The target was toluene monooxygenase from Actinomycetota, represented by a short chain that may be only one domain of the enzyme. Its binding site was a largely nonpolar surface of strands and adjoining loops, and the binder was a nanobody (VHH). All structures and binding outcomes described here were predicted by computation rather than measured.

Target sequence: MALMPVQGQVLGDFVINLVPIDSEDSMDVVAEKIAYHSVNRRVAKQDKPLRVRHHGHVLPRDATAESAGVGALDYLEAFYSDGAP

Starting nanobody: QVQLVESGGGLVQAGGSLRLSCAASGLTSSDVLMAWFRRAPGKEREFVAAIIWLSGSTYYADSVKGRFTISRDHAKNTVSLQMNSLRPEDTAVYYCAAIEIDDLGRISSAKRDFYWGQGTRVTVSA

Here is the predicted structure of the unmutated complex.
Amino acid sequence: MALMPVQGQVLGDFVINLVPIDSEDSMDVVAEKIAYHSVNRRVAKQDKPLRVRHHGHVLPRDATAESAGVGALDYLEAFYSDGAP
Amino acid sequence: QVQLVESGGGLVQAGGSLRLSCAASGLTSSDVLMAWFRRAPGKEREFVAAIIWLSGSTYYADSVKGRFTISRDHAKNTVSLQMNSLRPEDTAVYYCAAIEIDDLGRISSAKRDFYWGQGTRVTVSA
Repeated sequence: MALMPVQGQVLGDFVINLVPIDSEDSMDVVAEKIAYHSVNRRVAKQDKPLRVRHHGHVLPRDATAESAGVGALDYLEAFYSDGAP
Repeated sequence: QVQLVESGGGLVQAGGSLRLSCAASGLTSSDVLMAWFRRAPGKEREFVAAIIWLSGSTYYADSVKGRFTISRDHAKNTVSLQMNSLRPEDTAVYYCAAIEIDDLGRISSAKRDFYWGQGTRVTVSA
């Protein structure tokens, strides 16, 4: 369990935030942390799950940052998904 | 033009200490995250430590936590990495890196890539 910074952005936002996450956070938790200051502000909330994209690939929702190979200061994009896994 | 220049690398015996420095120039943002990364021969580059310039908040890779300390010197515009209790597996080229942020921790899309130094070699002998 380790605190690590990532570059987080919600798709549709122009702001990238430096977001502290835990290496054991699931992608659902990571997405929520990225969304915290963007959704219901610069980006409208949607009735869909938020997913995380890393190096162009959508990560499984239950994967941890550690198990998915997310490194400190990596760029992560959170986006509303049409329900695909 | 942003420049990062590392110094302080060298040869040291296991259990010893070294202090690396990184001098930064040309940064124009109100705040910056400064970091150290390392690359061992035949391996991928890995994160070592980072510090937020204004707040002083620090982050460490698990492999170095408790042994390495990152710090900043406002007067010299430098970031340092104090490396104690060195082990042979710490042998690597150490790179200074920077990413520009504003005073709220936000990153410009145009500046989200790291600036990198040339690297300084650290060798830890048994």

Residues were numbered sequentially along each chain, not by an antibody convention. At the start, G105 and I107 in the binder's CDR3 formed backbone hydrogen bonds with target L18 and I16. Binder Y59 lay against target L3, M4 and P5, while binder L33, F37 and F114 gathered around target L73. Each candidate was built from and compared with the best design so far, called the template.

## Candidate 1: S109->P + F114->R

The S109->P + F114->R variant was built from the starting design and was predicted to be the stronger binder. Both substitutions lay in CDR3. S109 had only grazed target I16, and proline made similarly light contact with F14 and I16. R114 kept the phenylalanine's contact with target L73, adding a hydrogen bond to the A72 backbone and a salt bridge with D74. Binder I99 also came against L73.

The new polar contacts or a loop stiffened by proline could have helped, but neither substitution was tested alone. Both were carried forward.

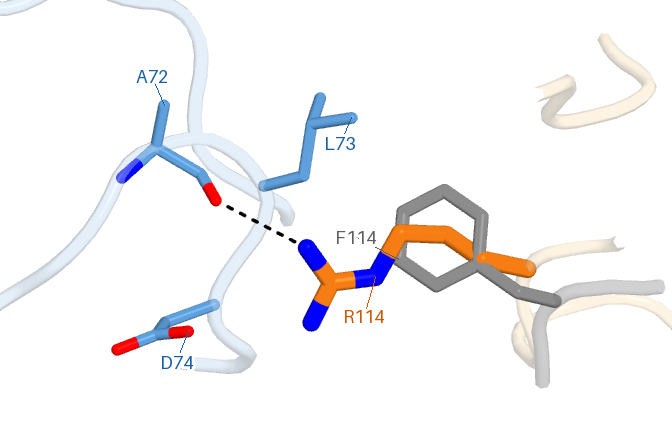
F114->R is shown with the old side chain in gray, the new one in orange, and target A72, L73 and D74 in blue. The close-ups each come from a single predicted structure, whose polar contacts are dashed; a bond that most other predictions lack is treated as absent in the text.

## Candidate 2: R114->L

For R114->L, the prediction in short was better binding. Leucine gave up the hydrogen bond to target A72 and the salt bridge with D74 but stayed against L73, and binder I107 regained contact with target L18. The polar contacts were apparently dispensable, perhaps because a nonpolar side chain suited L73 without the cost of stripping water from a charge. L114 entered the template.

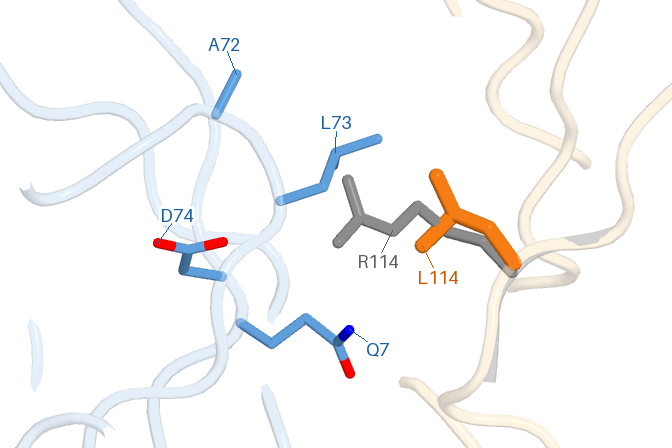
R114->L is shown beside target Q7, A72, L73 and D74.

## Candidate 3: S57->I

With S57->I, the computed affinity for the target was neither raised nor lowered. Neither serine nor isoleucine at this CDR2 position made lasting contact with the target, so the added hydrophobic surface presumably had nothing to cover. The template kept S57.

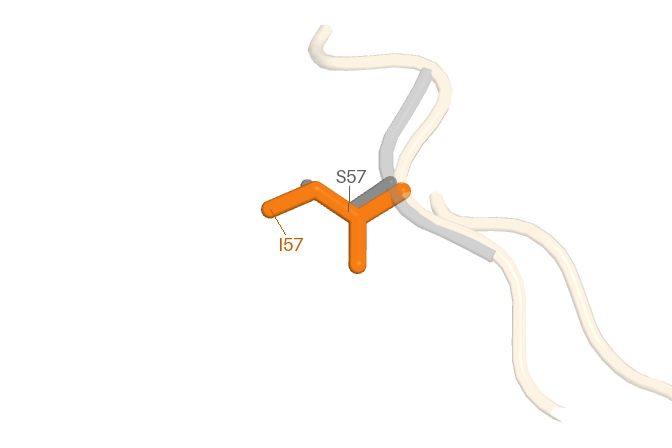
S57->I is shown with no target residue close enough to draw.

## Candidate 4: I107->M

Built from the template, the I107->M variant was modelled as a far weaker binder. Like isoleucine, methionine at this CDR3 position lay against target Q7, I16 and L18 and kept the backbone hydrogen bond with I16, so the contacts did not explain the loss. The branched, less flexible isoleucine may have fitted more closely or better supported an extended backbone. I107 was retained.

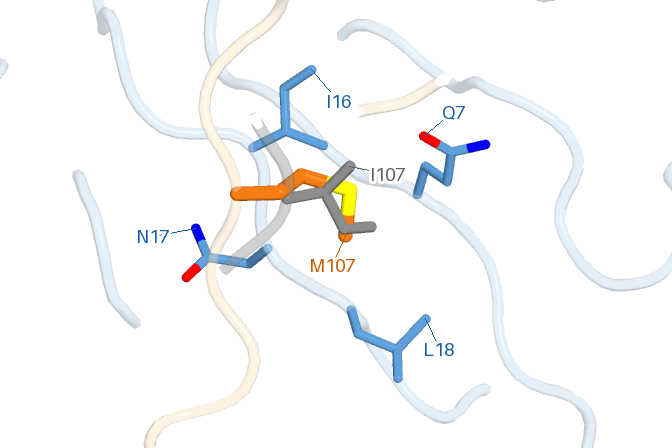
I107->M is shown with target Q7, I16, N17 and L18.

## Candidate 5: Y59->N + L114->P

In brief, Y59->N + L114->P was expected to bind much worse. In CDR2, asparagine reached only target L3, where tyrosine had also covered M4 and P5. In CDR3, P114 still met target L73, but binder L33 and I99 lost their contacts with it. Framework F37 gained target A72, and framework F47 gained M4 and P5, without making up the difference.

Both the missing ring and proline's constraint on the backbone could have contributed. The pair was discarded.

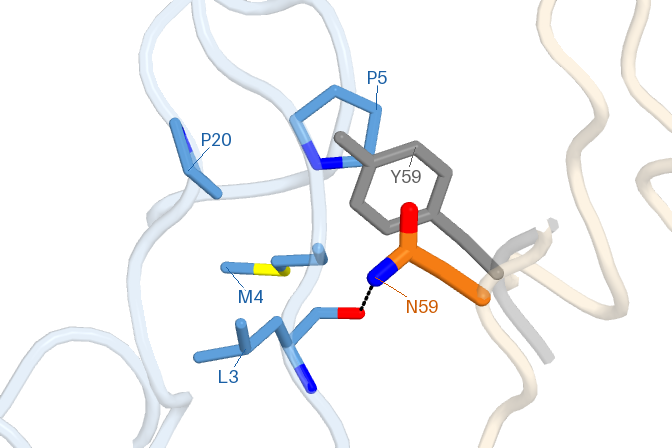
Y59->N is shown against target L3, M4, P5 and P20.

## Candidate 6: L54->G

Relative to the template, L54->G left the predicted affinity about where it was. This CDR2 residue had no persistent target contact before or after, which probably explained why its whole side chain could be removed at little cost. The template was unchanged.

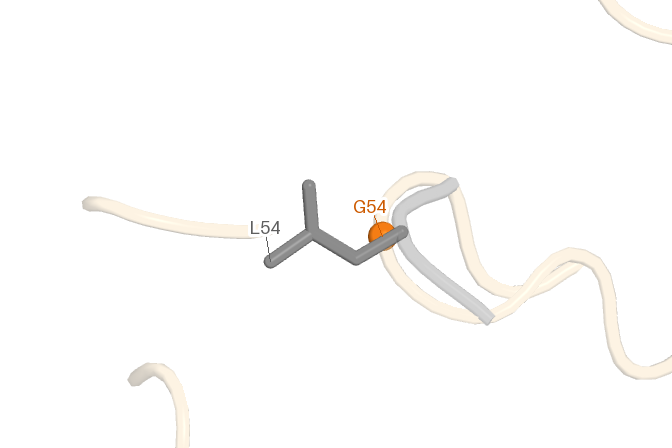
L54->G is shown without target residues, none being near enough to draw.

## Candidate 7: Y59->V

The Y59->V variant was the weaker binder in the prediction. Valine touched target L3 but no longer reached M4 or P5. Although nonpolar, it seemed too short to replace an aromatic ring lying along this part of the target strand. Tyrosine stayed in the template.

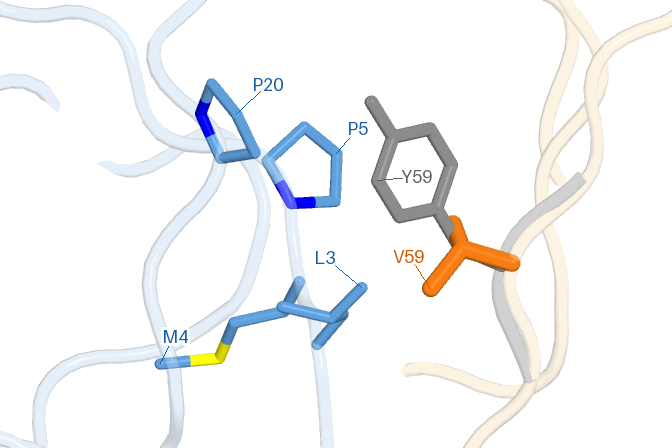
Y59->V is shown beside target L3, M4, P5 and P20.

## Candidate 8: R112->G

The computed outcome for R112->G was worse binding. The backbone hydrogen bond from this CDR3 position to target Q7 survived, but the arginine's contacts with I16 and Y75 disappeared. Binder I99 also parted from target L73, and binder P109 from I16. The long arginine side chain probably served as a packing surface, and glycine may also have loosened the loop. R112 was kept.

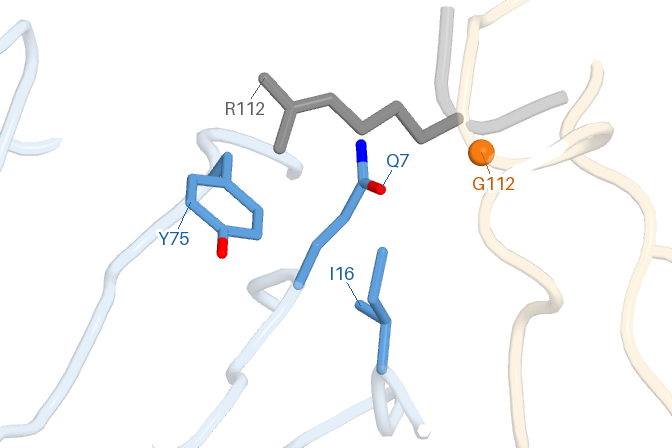
R112->G is shown with target Q7, I16 and Y75.

## Candidate 9: L33->I

With L33->I, the modelled affinity was lowered. In the template, this CDR1 leucine touched target P5, L18 and L73, whereas isoleucine reached only P5 and L73. Because the two residues are isomers, the loss pointed to shape: branching nearer the backbone seemed to leave L18 out of reach. The substitution was not adopted.

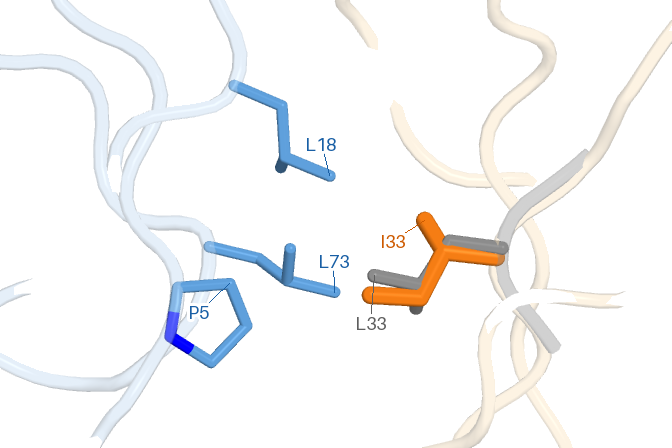
L33->I is shown among target P5, L18 and L73.

## Candidate 10: I99->L

The I99->L variant was derived from the template and emerged as the stronger predicted binder. Leucine at this CDR3 position kept the contact with target Q7 and lost the one with L73, while binder I107 gained contact with target N17. That exchange did not clearly explain the improvement, although moving the branch away from the backbone may have let the loop settle more favorably. L99 was carried forward.

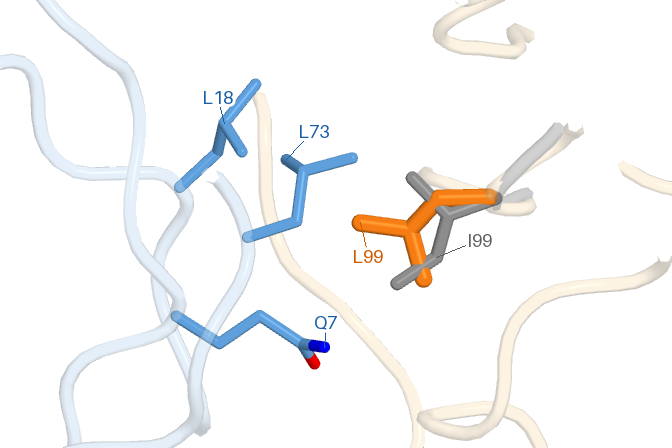
I99->L is shown with target Q7, L18 and L73.

## Candidate 11: Y59->L

For Y59->L, the prediction came down to worse binding. Leucine preserved the tyrosine's contacts with target L3, M4 and P5, but the surroundings shifted. Framework F37 and F47 gained target A72 and P5, respectively, while binder L33 lost P5 and binder I107 lost target Q7. Reaching the same residues was evidently not enough, and a flat ring may have seated the binder better. Y59 remained.

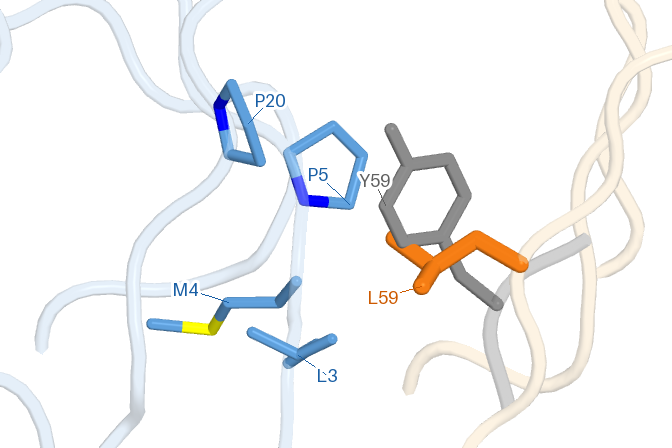
Y59->L is shown against target L3, M4, P5 and P20.

## Candidate 12: D103->G

Compared with the template, D103->G neither raised nor lowered the expected affinity. Although it lay in CDR3, this position made no sustained contact with the target as either aspartate or glycine, and its charge appeared to matter little. The substitution was set aside.

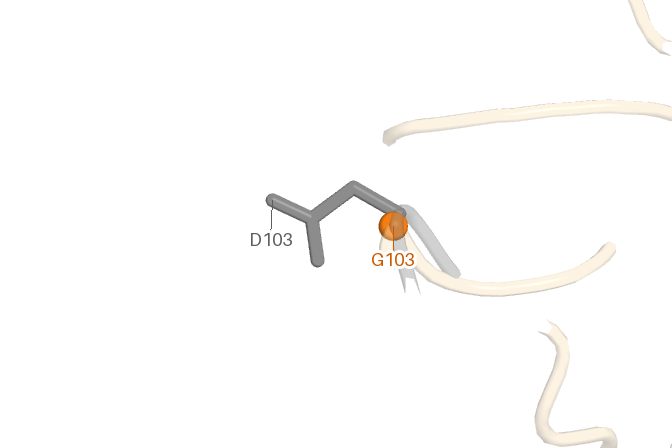
D103->G is shown with no target residue within drawing distance.

## Candidate 13: R106->H + P109->V

The R106->H + P109->V variant was computed to be much the weaker binder, and it adopted a different pose. In the template's CDR3, R106 had rested on target V15 and P109 on I16. H106 instead formed a hydrogen bond with target E32, and V109 met Y36, both outside the original site. The loop may have lost a shape that favored the earlier pose, but the effect could not be assigned to either substitution. Neither was kept.

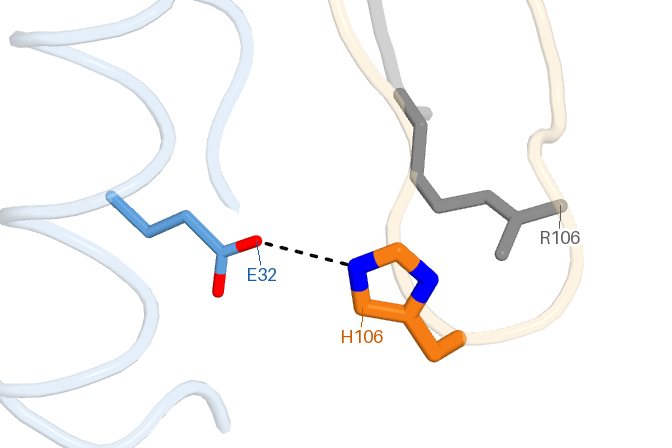
R106->H is shown with target E32, the old binder being laid onto the new pose.

## Candidate 14: Y59->L + R112->Y

Put briefly, Y59->L + R112->Y was predicted to bind far worse. L59 still covered target L3, M4 and P5, and Y112 retained the backbone hydrogen bond to target Q7 and the contacts with I16 and Y75. Elsewhere, binder P109 gained target F14, but binder L33, R106 and I107 lost target P5, V15 and Q7, respectively.

Y59->L alone had cost less on the same template, suggesting that a rigid ring at position 112 added to the penalty. The template stood.

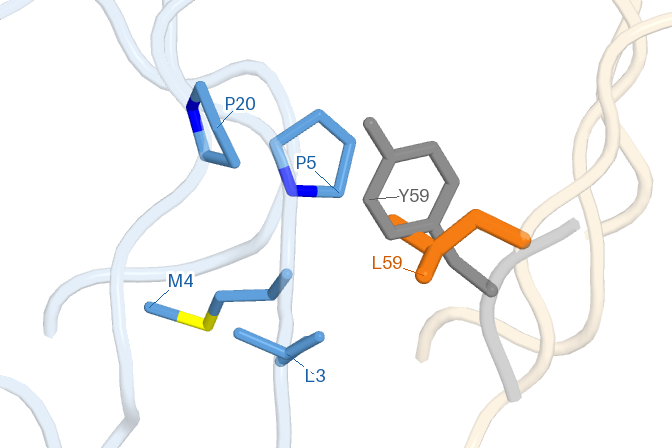
Y59->L in this paired variant is shown with target L3, M4, P5 and P20.

## Candidate 15: Y59->F + L99->H

With Y59->F + L99->H, the modelled affinity fell sharply. Phenylalanine kept the tyrosine's contacts with target L3, M4 and P5 and added P20. Histidine, like leucine, lay against target Q7, although binder I107 lost target N17.

These small changes did not account for so large a drop. A polar ring may have been poorly tolerated at position 99, or the tyrosine hydroxyl may have mattered. Neither substitution was examined alone, and both were dropped.

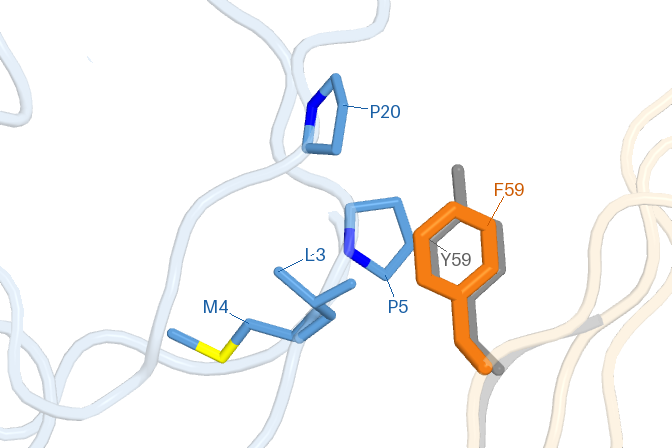
Y59->F is shown beside target L3, M4, P5 and P20.

## Candidate 16: S57->I + G105->Y

Made from the template, the S57->I + G105->Y variant was the stronger binder by prediction. I57 in CDR2 again found no lasting partner on the target. Y105 in CDR3 kept the glycine's backbone hydrogen bond with target L18 without adding a steady side-chain contact, and binder R106 lost target V15.

The contacts thus left the gain unexplained. Since S57->I had been neutral on an earlier template, G105->Y was the likelier source, perhaps by restricting a flexible backbone where it paired with the target. Both substitutions joined the template.

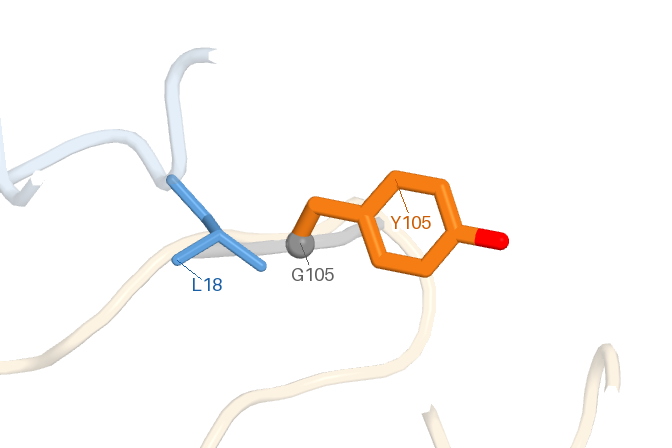
G105->Y is shown next to target L18.

## Candidate 17: I107->R

The expectation for I107->R was much worse binding. Isoleucine had lain against target I16 and L18, with a backbone hydrogen bond to I16. Arginine lost all of this, instead touching target Q9 and forming a salt bridge with E77. Binder Y105 lost its hydrogen bond with L18, and binder Y59 left target L3 and M4, while binder D62 gained target A2.

A long, charged side chain seemed incompatible with this nonpolar patch and the backbone pairing around it. I107 was retained.

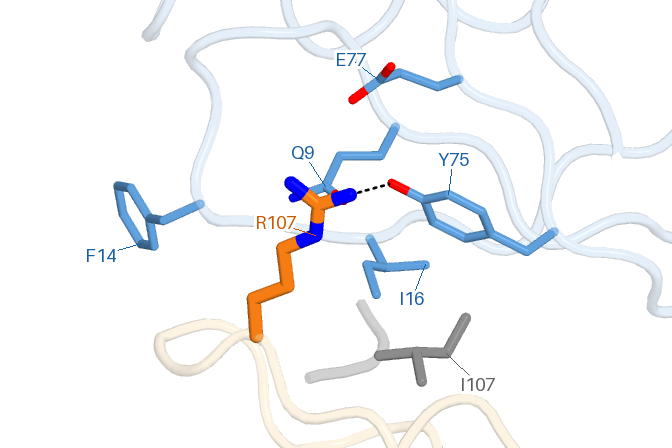
I107->R is shown with target Q9, F14, I16, Y75 and E77, the old binder being laid onto the new pose.

## Candidate 18: I52->Q

Relative to the template, I52->Q greatly lowered the predicted affinity. Both residues at this CDR2 position touched target L18, and binder R106 regained target V15, so no lost contact explained the result. Placing an amide against L18 may have cost hydrogen bonds to water without replacing them. The substitution was rejected.

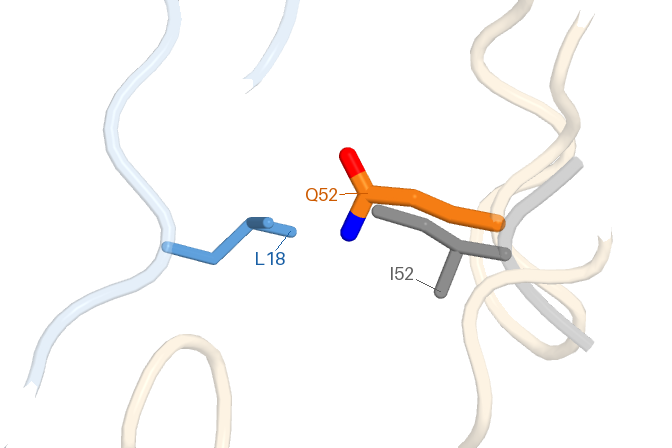
I52->Q is shown against target L18.

## The final design and the target's preferences

The best design overall was candidate 16, which differed from the start by S57->I + I99->L + G105->Y + S109->P + F114->L. It was predicted to bind far better than the starting nanobody, and its interface was modelled with confidence.

Final nanobody: QVQLVESGGGLVQAGGSLRLSCAASGLTSSDVLMAWFRRAPGKEREFVAAIIWLSGITYYADSVKGRFTISRDHAKNTVSLQMNSLRPEDTAVYYCAALEIDDLYRISPAKRDLYWGQGTRVTVSA

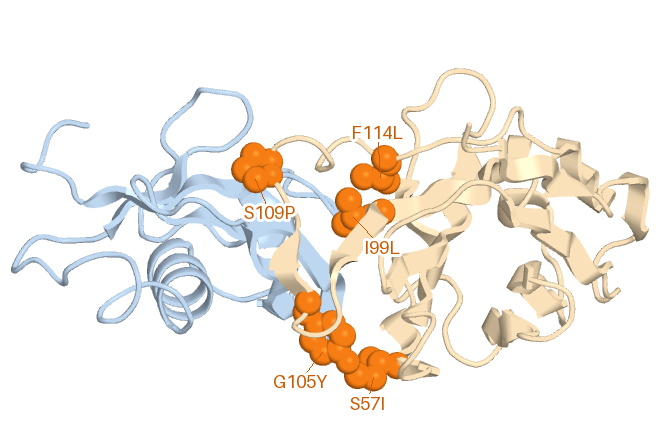
The whole final complex is shown with the target in pale blue, the binder in pale orange, and the side chains that differ from the start as orange spheres.

The predictions favored a binder whose CDR3 backbone paired with target L18 and I16 through positions 105 and 107, surrounded by closely fitting nonpolar side chains. Isoleucine was preferred at binder positions 107 and 52, both against target L18. Leucine was preferred at position 33, spanning target P5, L18 and L73, at 99 beside Q7, and over arginine at 114 beside L73. Binder Y59 along target L3 to P5 outperformed the smaller, nonaromatic replacements, and R112 supplied a long side chain over target I16 and Y75. Framework F37 and F47, never varied, covered target L73 and A72. Binder Y105 and P109 belonged to favored designs, although each arrived with another substitution, and single changes at 54, 57 and 103 made little difference.

The predictions disfavored charged or polar side chains at 107 and 52, shortened ones at 59 and 112, and trading nonpolar packing for a salt bridge. Even conservative exchanges at 33 and 107 were penalized, suggesting that this surface selected for side-chain shape as well as hydrophobicity.